# Changing a minibinder against a Flavobacteriales protein

Target, a glucose/sorbosone dehydrogenase domain-containing protein: MKKYTNKLIILFVILFYSAHTTSQDLKYKIIIDNLDVPWSFVFLPDNSILINERKGELIHFKNGRKTKIKNLPNIISKNQGGLLDIELHPNFKENKWIYISYTSSNDESQGMNTTILRFKIQNYTAINQEIIYKATPNSKRSIHFGSRMVFDKENYLFFSIGDRGNRDLNPQNINRDGGKIYRLHDDGRIPIDNPFVDEKNSKKAIFSYGHRNPQGMIYDEEKDEIWIHEHGPRGGDEINIIKSGGNYGWPLASYGINYIGTKFTNETSILGMIDPIHYWIPSIAPSGMVIVKNSNYQSLNGSILIGSLKFQYLHQCVIKNGKIIKENKLFKEIGRVRSIEFDNDKNIYIGVENLGIIKLIE

Starting binder: SSEEEFEKAMKKALEELLKEIKKAIKKGDKDFNFIKVLKELLKTFQKEAKKHGVDPNSPNGQRLLRKYFQMLSKVYELALKQQ

The two are predicted to dock like this:
């Protein structure tokens, strides 16, 4: 009697787990191979792909062929810096504007910072180049550049610049770039309703401050919300919803500690500063971010997808009522998932370091 | 007025912190932590605001806090450059 009872309990548990685990049958196919750091990519209306390799190459992939785009600006590829984000203007079919973020020296001898540029492509050549934003001051530190970009429903450009490794001077100071989320018109003009435009000596493009190093950004059109994730130090990676004029507390409030194990603050929350909606201890080193709605991926609808650089998988955050209620790990050990994008038919692709661009198949 | 007394108290606290920054940098104090100075100002700001019936989280309160942080940061940056 005991032997059959134990066997029956084990069988019931195994069957229950099997039914639970077989509800997700997600596969992938490599679409583009032999990429080093596919930091970002976009699909053109003809379904060809523009790919930013961090080392400074913009690649057009069409009909199985890679072609480098010529006449890019001078890009500093060093440590975390290089050619970073690429986005199409929402009206690209009409205006052909392409936006990139990249690391530049700004002709100063004392380092580098983030620059946002828009341009058009004609005959595999970048033409009509316009600087949208050039961050200051420069720094010799080669970390924390941000710089994911999104457009909202009114075609305002949002982007980030990380604290550049200067947590003392940058994130809490609106008279300096770095540690911020920014909002501009699509042509780089300062929106008259930006929160700090009437403050003397402020950087007028700043939308929110107190950030460390944002590495993903999405616009949720249904809620008219900007969501980001950002890296903490040792632990304390966060997801934040961005509000105009908000202070997100870095470095005064953090869930992380110094890399040597000491605390630089005892506070995880400060009255008057905005708390994250989610955080990770240990850090997952998030990269890239998309929200999945009304897709052919039944298991992914209602989720945010995030690459994990540290643990080398695709992270799924299941969202209900504006909150993360469940987290799943997809494609464990696939590699450093750097970027995530949709094609024109809402199929999902990920950029994986030292591998390429992969299409998700359900 | 209570707002004038709040601002007077904050000016005094700011002057003490500015002296602390200059002294620590001049002496090469290895234990100096600028984040701790910013948190000390924040704590004093919240305390004095409550004491004087000032809303620290109002738009004007937050603008003033940003200004105080900028003043500390400017002195700190200048002191570092002079080394």
């Amino acid at each position: 009697m005991k032997k059959y009872t134990n066997k029956l309990i084990i069988l019931f548990v195994i069957l229950f787990y099997s039914a639970h685990t077989t509800s997700q049958d997600l596969k992938y196919k490599i679409i583009i191979d032999n990429l080093d750091v596919p930091w970002s990519f976009v699909f053109l209306p003809d379904n060809s792909i523009l790919i930013n390799e961090r080392k400074g190459e913009l690649i057009h992939f069409k009909n199985g062929r890679k072609t480098k785009i010529k006449n890019l600006p001078n890009i500093i590829s060093k440590n975390q810096g290089g050619l970073l984000d690429i986005e199409l203007h929402p009206n690209f079919k009409e205006n052909k504007w392409i936006y990139i973020s990249y690391t530049s020296s700004n002709d100063e001898s004392q380092g580098m910072n983030t620059t946002i540029l828009r341009f058009k492509i004609q005959n595999y050549t970048a033409i009509n180049q316009e600087i949208i934003y050039k961050a200051t001051p420069n720094s010799k530190r080669s970390i924390h550049f941000g710089s994911r970009m999104v457009f909202d429903k009114e075609n305002y450009l949002f982007f980030s610049i990380g604290d550049r490794g200067n947590r003392d001077l940058n994130p809490q100071n609106i008279n300096r770039d770095g540690g911020k989320i920014y909002r501009l018109h699509d042509d780089g003009r300062i929106p008259i309703d930006n929160p700090f435009v009437d403050e003397k000596n402020s950087k007028k493009a700043i939308f929110s401050y107190g950030h460390r190093n944002p590495q993903g950004m999405i616009y949720d059109e249904e809620k008219d919300e900007i969501w980001i994730h950002e890296h903490g130090p040792r632990g304390g990676d966060e997801i934040n919803i961005i509000k105009s004029g908000g202070n997100y507390g870095w470095p005064l409030a953090s869930y992380g500690i110094n890399y040597i194990g000491t605390k630089f603050t005892n506070e995880t929350s400060i009255l008057g500063m905005i708390d994250p909606i989610h955080y990770w201890i240990p850090s997952i080193a998030p990269s890239g971010m998309v929200i999945v709605k009304n897709s052919n991926y039944q298991s992914l609808n209602g989720s945010i997808l995030i690459g994990s650089l540290k643990f080398q998988y695709l992270h799924q955050c299941v969202i209900k009522n504006g909150k993360i209620i469940k987290e799943n790990k997809l494609f464990k050990e696939i590699g450093r998932v750097r970027s995530i994008e949709f094609d024109n038919d809402k199929n999902i692709y990920i950029g994986v370091e030292n591998l390429g661009i992969i299409k998700l198949i359900e | 007025s209570s707002e004038e007394e709040f601002e007077k108290a904050m000016k005094k606290a700011l002057e003490e912190l500015l002296k602390e920054i200059k002294k620590a940098i001049k002496k090469g104090d290895k234990d100096f932590n600028f984040i701790k100075v910013l948190k000390e100002l924040l704590k004093t700001f919240q305390k004095e605001a409550k004491k004087h019936g000032v809303d620290p989280n109002s738009p004007n309160g937050q603008r003033l806090l940003r200004k105080y942080f900028q003043m500390l940061s400017k002195v700190y940056e200048l002191a570092l450059k002079q080394q």

The site is mostly loops. Binder helix 2 lies against the target's Asp168, Leu252, Ile270 and their neighbours, while helix 3 reaches Ile174, Arg176, Phe196, Glu199 and Tyr209. Residues numbered up to 83 here are the binder's; higher numbers are the target's.

All structures and binding effects below are computed, not measured. Each mutant is built on and compared with the template, the best design so far.

## Mutant 1: threonine in place of Asn33 and Gln62, histidine in place of Phe34, lysine in place of Glu77

How does this binder compare with the template?

Result: It is predicted to bind far worse. Glu77, on helix 3, forms a salt bridge with the target's Arg176; lysine puts a positive charge there instead, and repulsion is a likely cost. His34 still meets Asp168, but both threonines lose faint contacts.

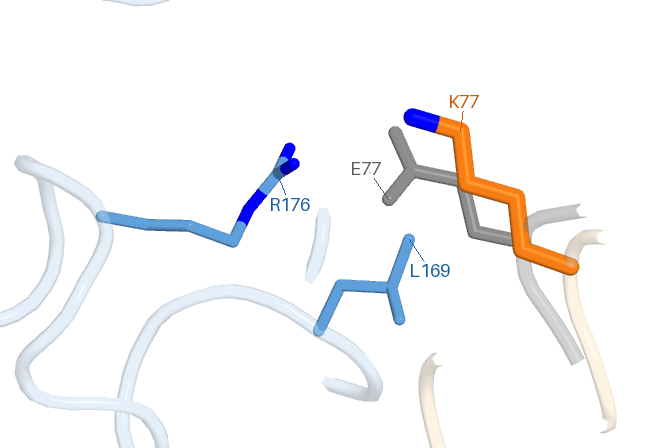
Lysine in place of Glu77 near Leu169 and Arg176, with the old side chain gray, the new one orange and target residues blue. Throughout, dashed lines are the polar contacts of just the one model drawn; the text follows the consensus of the predictions, so the two can differ.

## Mutant 2: tryptophan in place of Phe34, valine in place of Ile35, histidine in place of Leu42, leucine in place of Tyr76

Do these changes hold the target more firmly?

Result: No, less firmly, by prediction. Trp34 and Val35 keep their partners on the target, while His42 shifts from Ile270 to Met273. Leu76 touches Leu169 but lacks a hydroxyl for tyrosine's hydrogen bond to Asp168, a plausible loss.

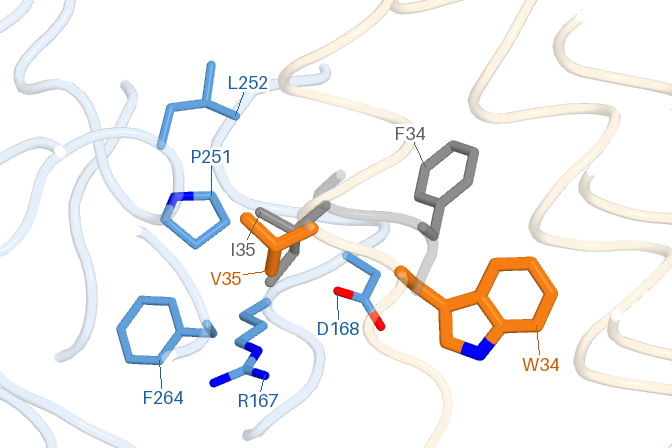
Valine in place of Ile35 and tryptophan in place of Phe34, with Arg167, Asp168, Pro251, Leu252 and Phe264.

## Mutant 3: methionine in place of Phe34, aspartate in place of Asn57, lysine in place of Gln62 and Glu77

Is binding tighter or looser?

Result: Much looser, as modelled. Met34 stays against Asp168, and Asp57 and Lys62 only graze the target. Lys77 again faces Arg176, strengthening the suspicion of charge repulsion.

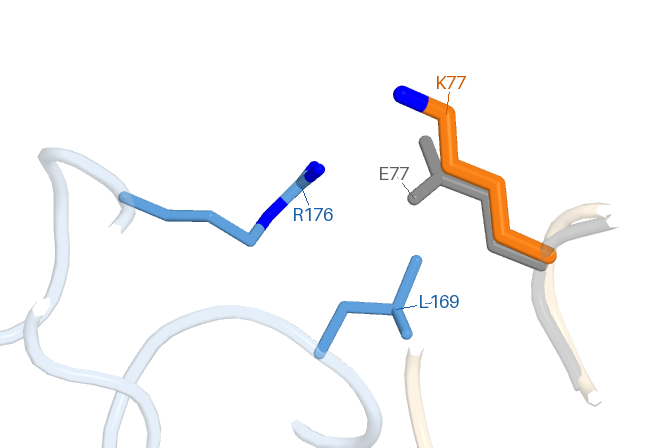
Lysine in place of Glu77, with Leu169 and Arg176.

## Mutant 4: leucine in place of Phe34 and Glu77, asparagine in place of Gln46 and Ser73

What is the effect on binding?

Result: Negative, and strongly so in the prediction. Leu77 and Asn73 both touch Leu169, but the salt bridge is gone, as is Tyr76's hold on Asp168. Since leucine is uncharged, merely avoiding repulsion at position 77 may not suffice.

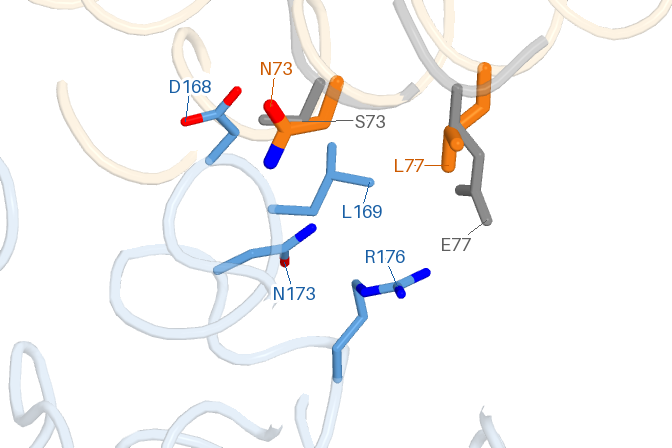
Asparagine in place of Ser73 and leucine in place of Glu77, with Asp168, Leu169, Asn173 and Arg176.

## Mutant 5: phenylalanine in place of Leu38, glutamate in place of Arg63, lysine in place of Ser73, threonine in place of Glu77

How does binding compare with the template's?

Result: It is predicted to be far worse. The binder cannot be placed reliably, so its new contacts are unknown. Thr77 cannot form the salt bridge, and Glu63 would bring negative charge near the target's Glu199; either could contribute.

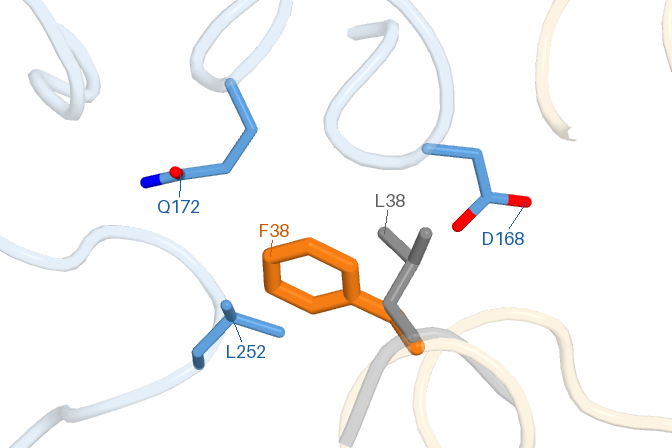
Phenylalanine in place of Leu38, overlaid on the template's pose, with Asp168, Gln172 and Leu252.

## Mutant 6: arginine in place of Leu38, methionine in place of Gln46, tyrosine in place of Arg66, asparagine in place of Gln70

Is the target bound more firmly now?

Result: No, the expected grip is weaker. Tyr66 keeps arginine's neighbours, Ile174, Phe196 and Tyr209, but reduces the Glu199 salt bridge to a hydrogen bond. Arg38 and Asn70 gain hydrogen bonds to the target's backbone, apparently too little compensation, and Tyr76 loses its bond to Asp168.

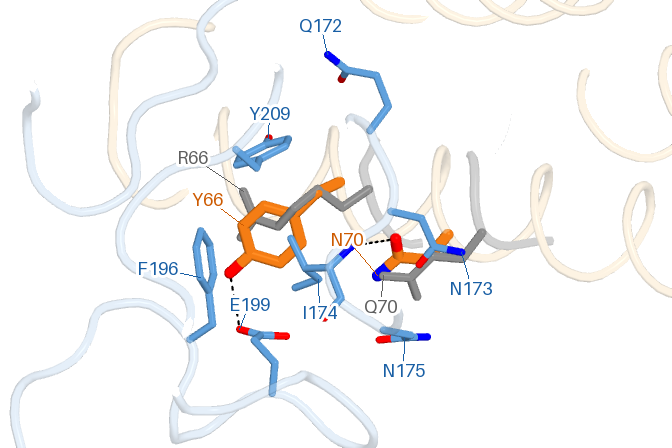
Tyrosine in place of Arg66 and asparagine in place of Gln70, with Ile174, Phe196, Glu199 and Tyr209.

## Mutant 7: leucine in place of Phe34, serine in place of Leu42, isoleucine in place of Arg66, histidine in place of Gln70

Tighter or looser?

Result: Far looser by prediction, with no dependable binding position. Ile66 has no charge to pair with Glu199, and small, polar Ser42 probably cannot replace leucine against Ile270.

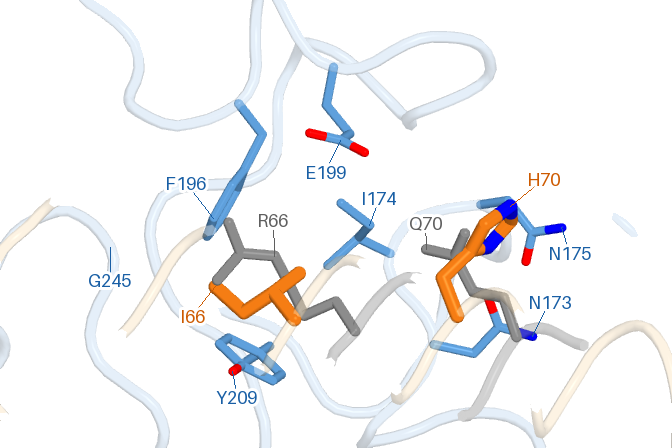
Isoleucine in place of Arg66 and histidine in place of Gln70, with Ile174, Phe196, Glu199 and Tyr209.

## Mutant 8: valine in place of Asn57, Phe69 and Gln70, methionine in place of Gln62

What is the effect?

Result: Positive, as computed, and this mutant becomes the template. Val57, in a binder loop, rests against Leu271 and Gly272, and Val70 against Asn175, all previously just brushed. Val69 moves from Leu252 to Gln172, while Met62 remains marginal. Compact nonpolar side chains may fit these loops more closely, though no single change can be credited.

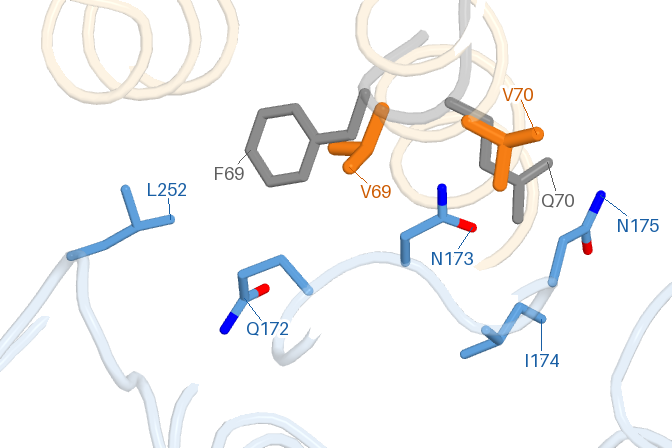
Valine in place of Gln70 and Phe69, with Gln172, Asn175 and Leu252.

## Mutant 9: threonine in place of Phe34, glutamate in place of Lys39, phenylalanine in place of Arg63, valine in place of Ser73

How does this one compare with the template?

Result: It is expected to bind far worse, and its placement is uncertain. The template's Lys39 hydrogen-bonds to Thr265 and the Leu252 backbone, and Arg63 to the Asp198 backbone. Neither replacement side chain is suited to donating those bonds, a possible explanation.

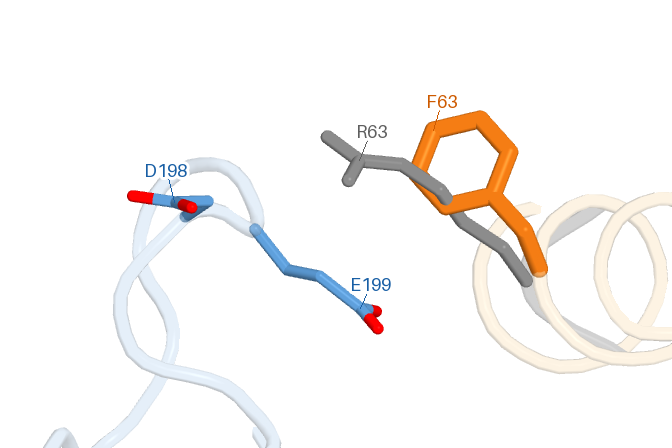
Phenylalanine in place of Arg63, overlaid on the template's pose, with Asp198 and Glu199.

## Mutant 10: tryptophan in place of Leu42, methionine in place of Arg66 and Ser73, isoleucine in place of Val70

Do these changes give a firmer hold?

Result: No, a much weaker one is predicted, again without a trustworthy arrangement. Methionine has much of arginine's reach but no charge for Glu199. The bulkier side chains at 42, 70 and 73 might also crowd the interface.

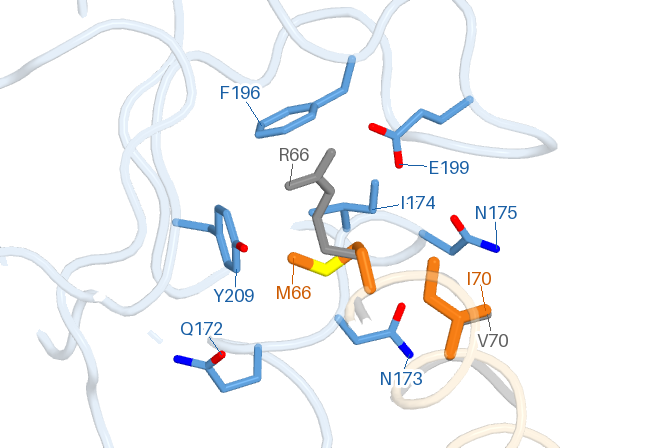
Methionine in place of Arg66 and isoleucine in place of Val70, overlaid on the template's pose, with Ile174, Asn175, Phe196 and Glu199.

## Mutant 11: serine in place of Asn33, histidine in place of Phe45 and Gln46, tyrosine in place of Leu65

Is the binding tighter or looser?

Result: Tighter, in the model, so this becomes the template. On helix 2, His46 lies against Leu271 and hydrogen-bonds to its backbone, where glutamine only skimmed. On helix 3, Tyr65 bonds to Gln172, whereas leucine made no lasting contact. These polar rings may share the credit, since Ser33 and His45 stay clear of the target.

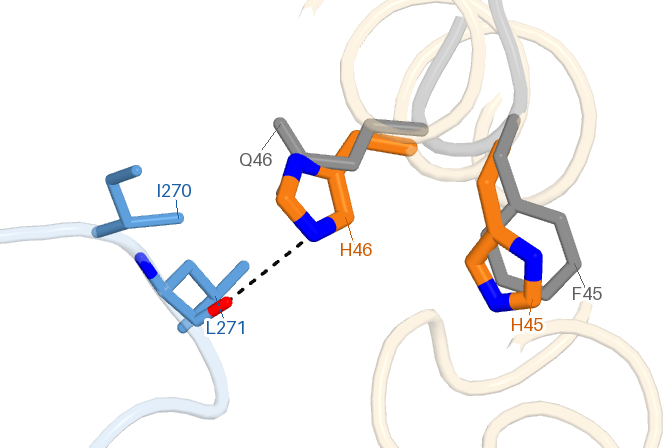
Histidine in place of Gln46 and Phe45, with Ile270 and Leu271.

## Mutant 12: asparagine in place of Leu38, leucine in place of His46, isoleucine in place of Val70, methionine in place of Glu77

How is binding affected?

Result: Negatively, by prediction. Met77 keeps Leu169 but gives up the Arg176 salt bridge, Leu46 loses the bond to Leu271, and Asn38 loses Gln172. Ile70 still meets Asn175, so the other changes are likelier causes.

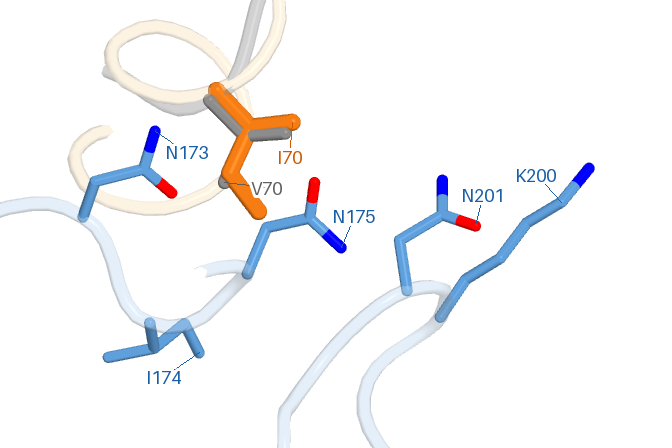
Isoleucine in place of Val70, with Asn173, Ile174 and Asn175.

## Mutant 13: alanine in place of Ser2, glutamine in place of Lys11, lysine in place of Glu20, valine in place of Leu64

How does binding compare with the template's?

Result: It is predicted to be comparable, and the template stays. None of these positions, on helices 1 and 3, engages the target before or after. His46's hydrogen bond disappears without evident cost, so it may not be essential.

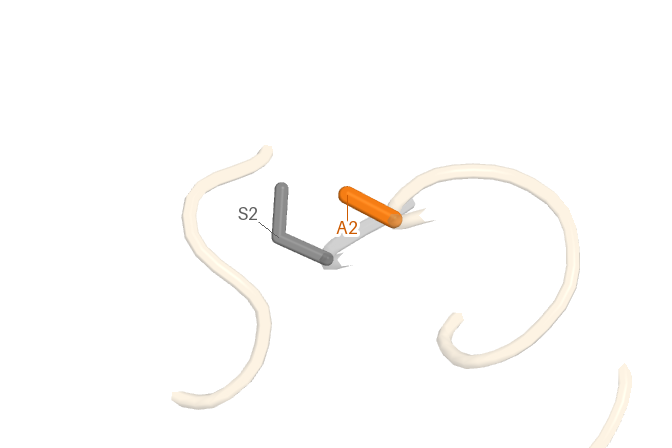
Alanine in place of Ser2, with no target residue near enough to draw.

## The final design

Mutant 11, which carries mutant 8's changes forward, is best overall, with a confidently modelled interface and better predicted binding than the start.

Final binder: SSEEEFEKAMKKALEELLKEIKKAIKKGDKDFSFIKVLKELLKTHHKEAKKHGVDPVSPNGMRLYRKYVVMLSKVYELALKQQ

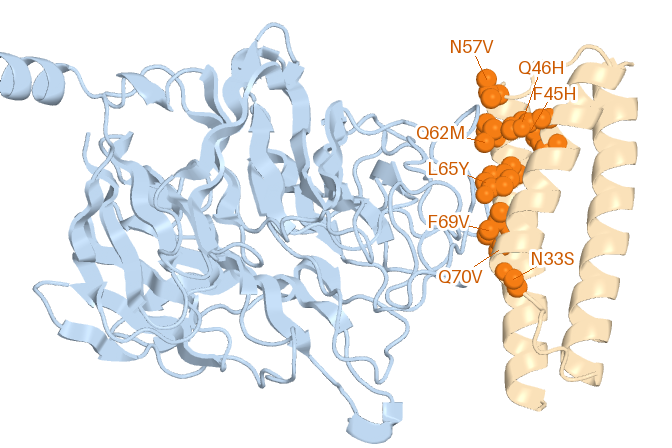
The final complex, with the target pale blue, the binder pale orange and changed side chains as orange spheres.

## What this target wants

The predictions favor keeping both salt bridges from helix 3: binder Glu77 with target Arg176, and binder Arg66 with target Glu199. Every mutant replacing either fares worse, although always alongside other changes.

They also favor nonpolar residues at binder positions 34, 35, 38 and 42, hydrogen-bond donors at Lys39 and Tyr76, and Arg63 near the target's Glu199. The predicted gains come with valines at 57, 69 and 70, and with polar rings at 46 and 65 reaching the target's Leu271 and Gln172.

The modelled outcomes argue against positive charge facing Arg176, and against trading either salt bridge for nonpolar contact or neutral hydrogen bonds.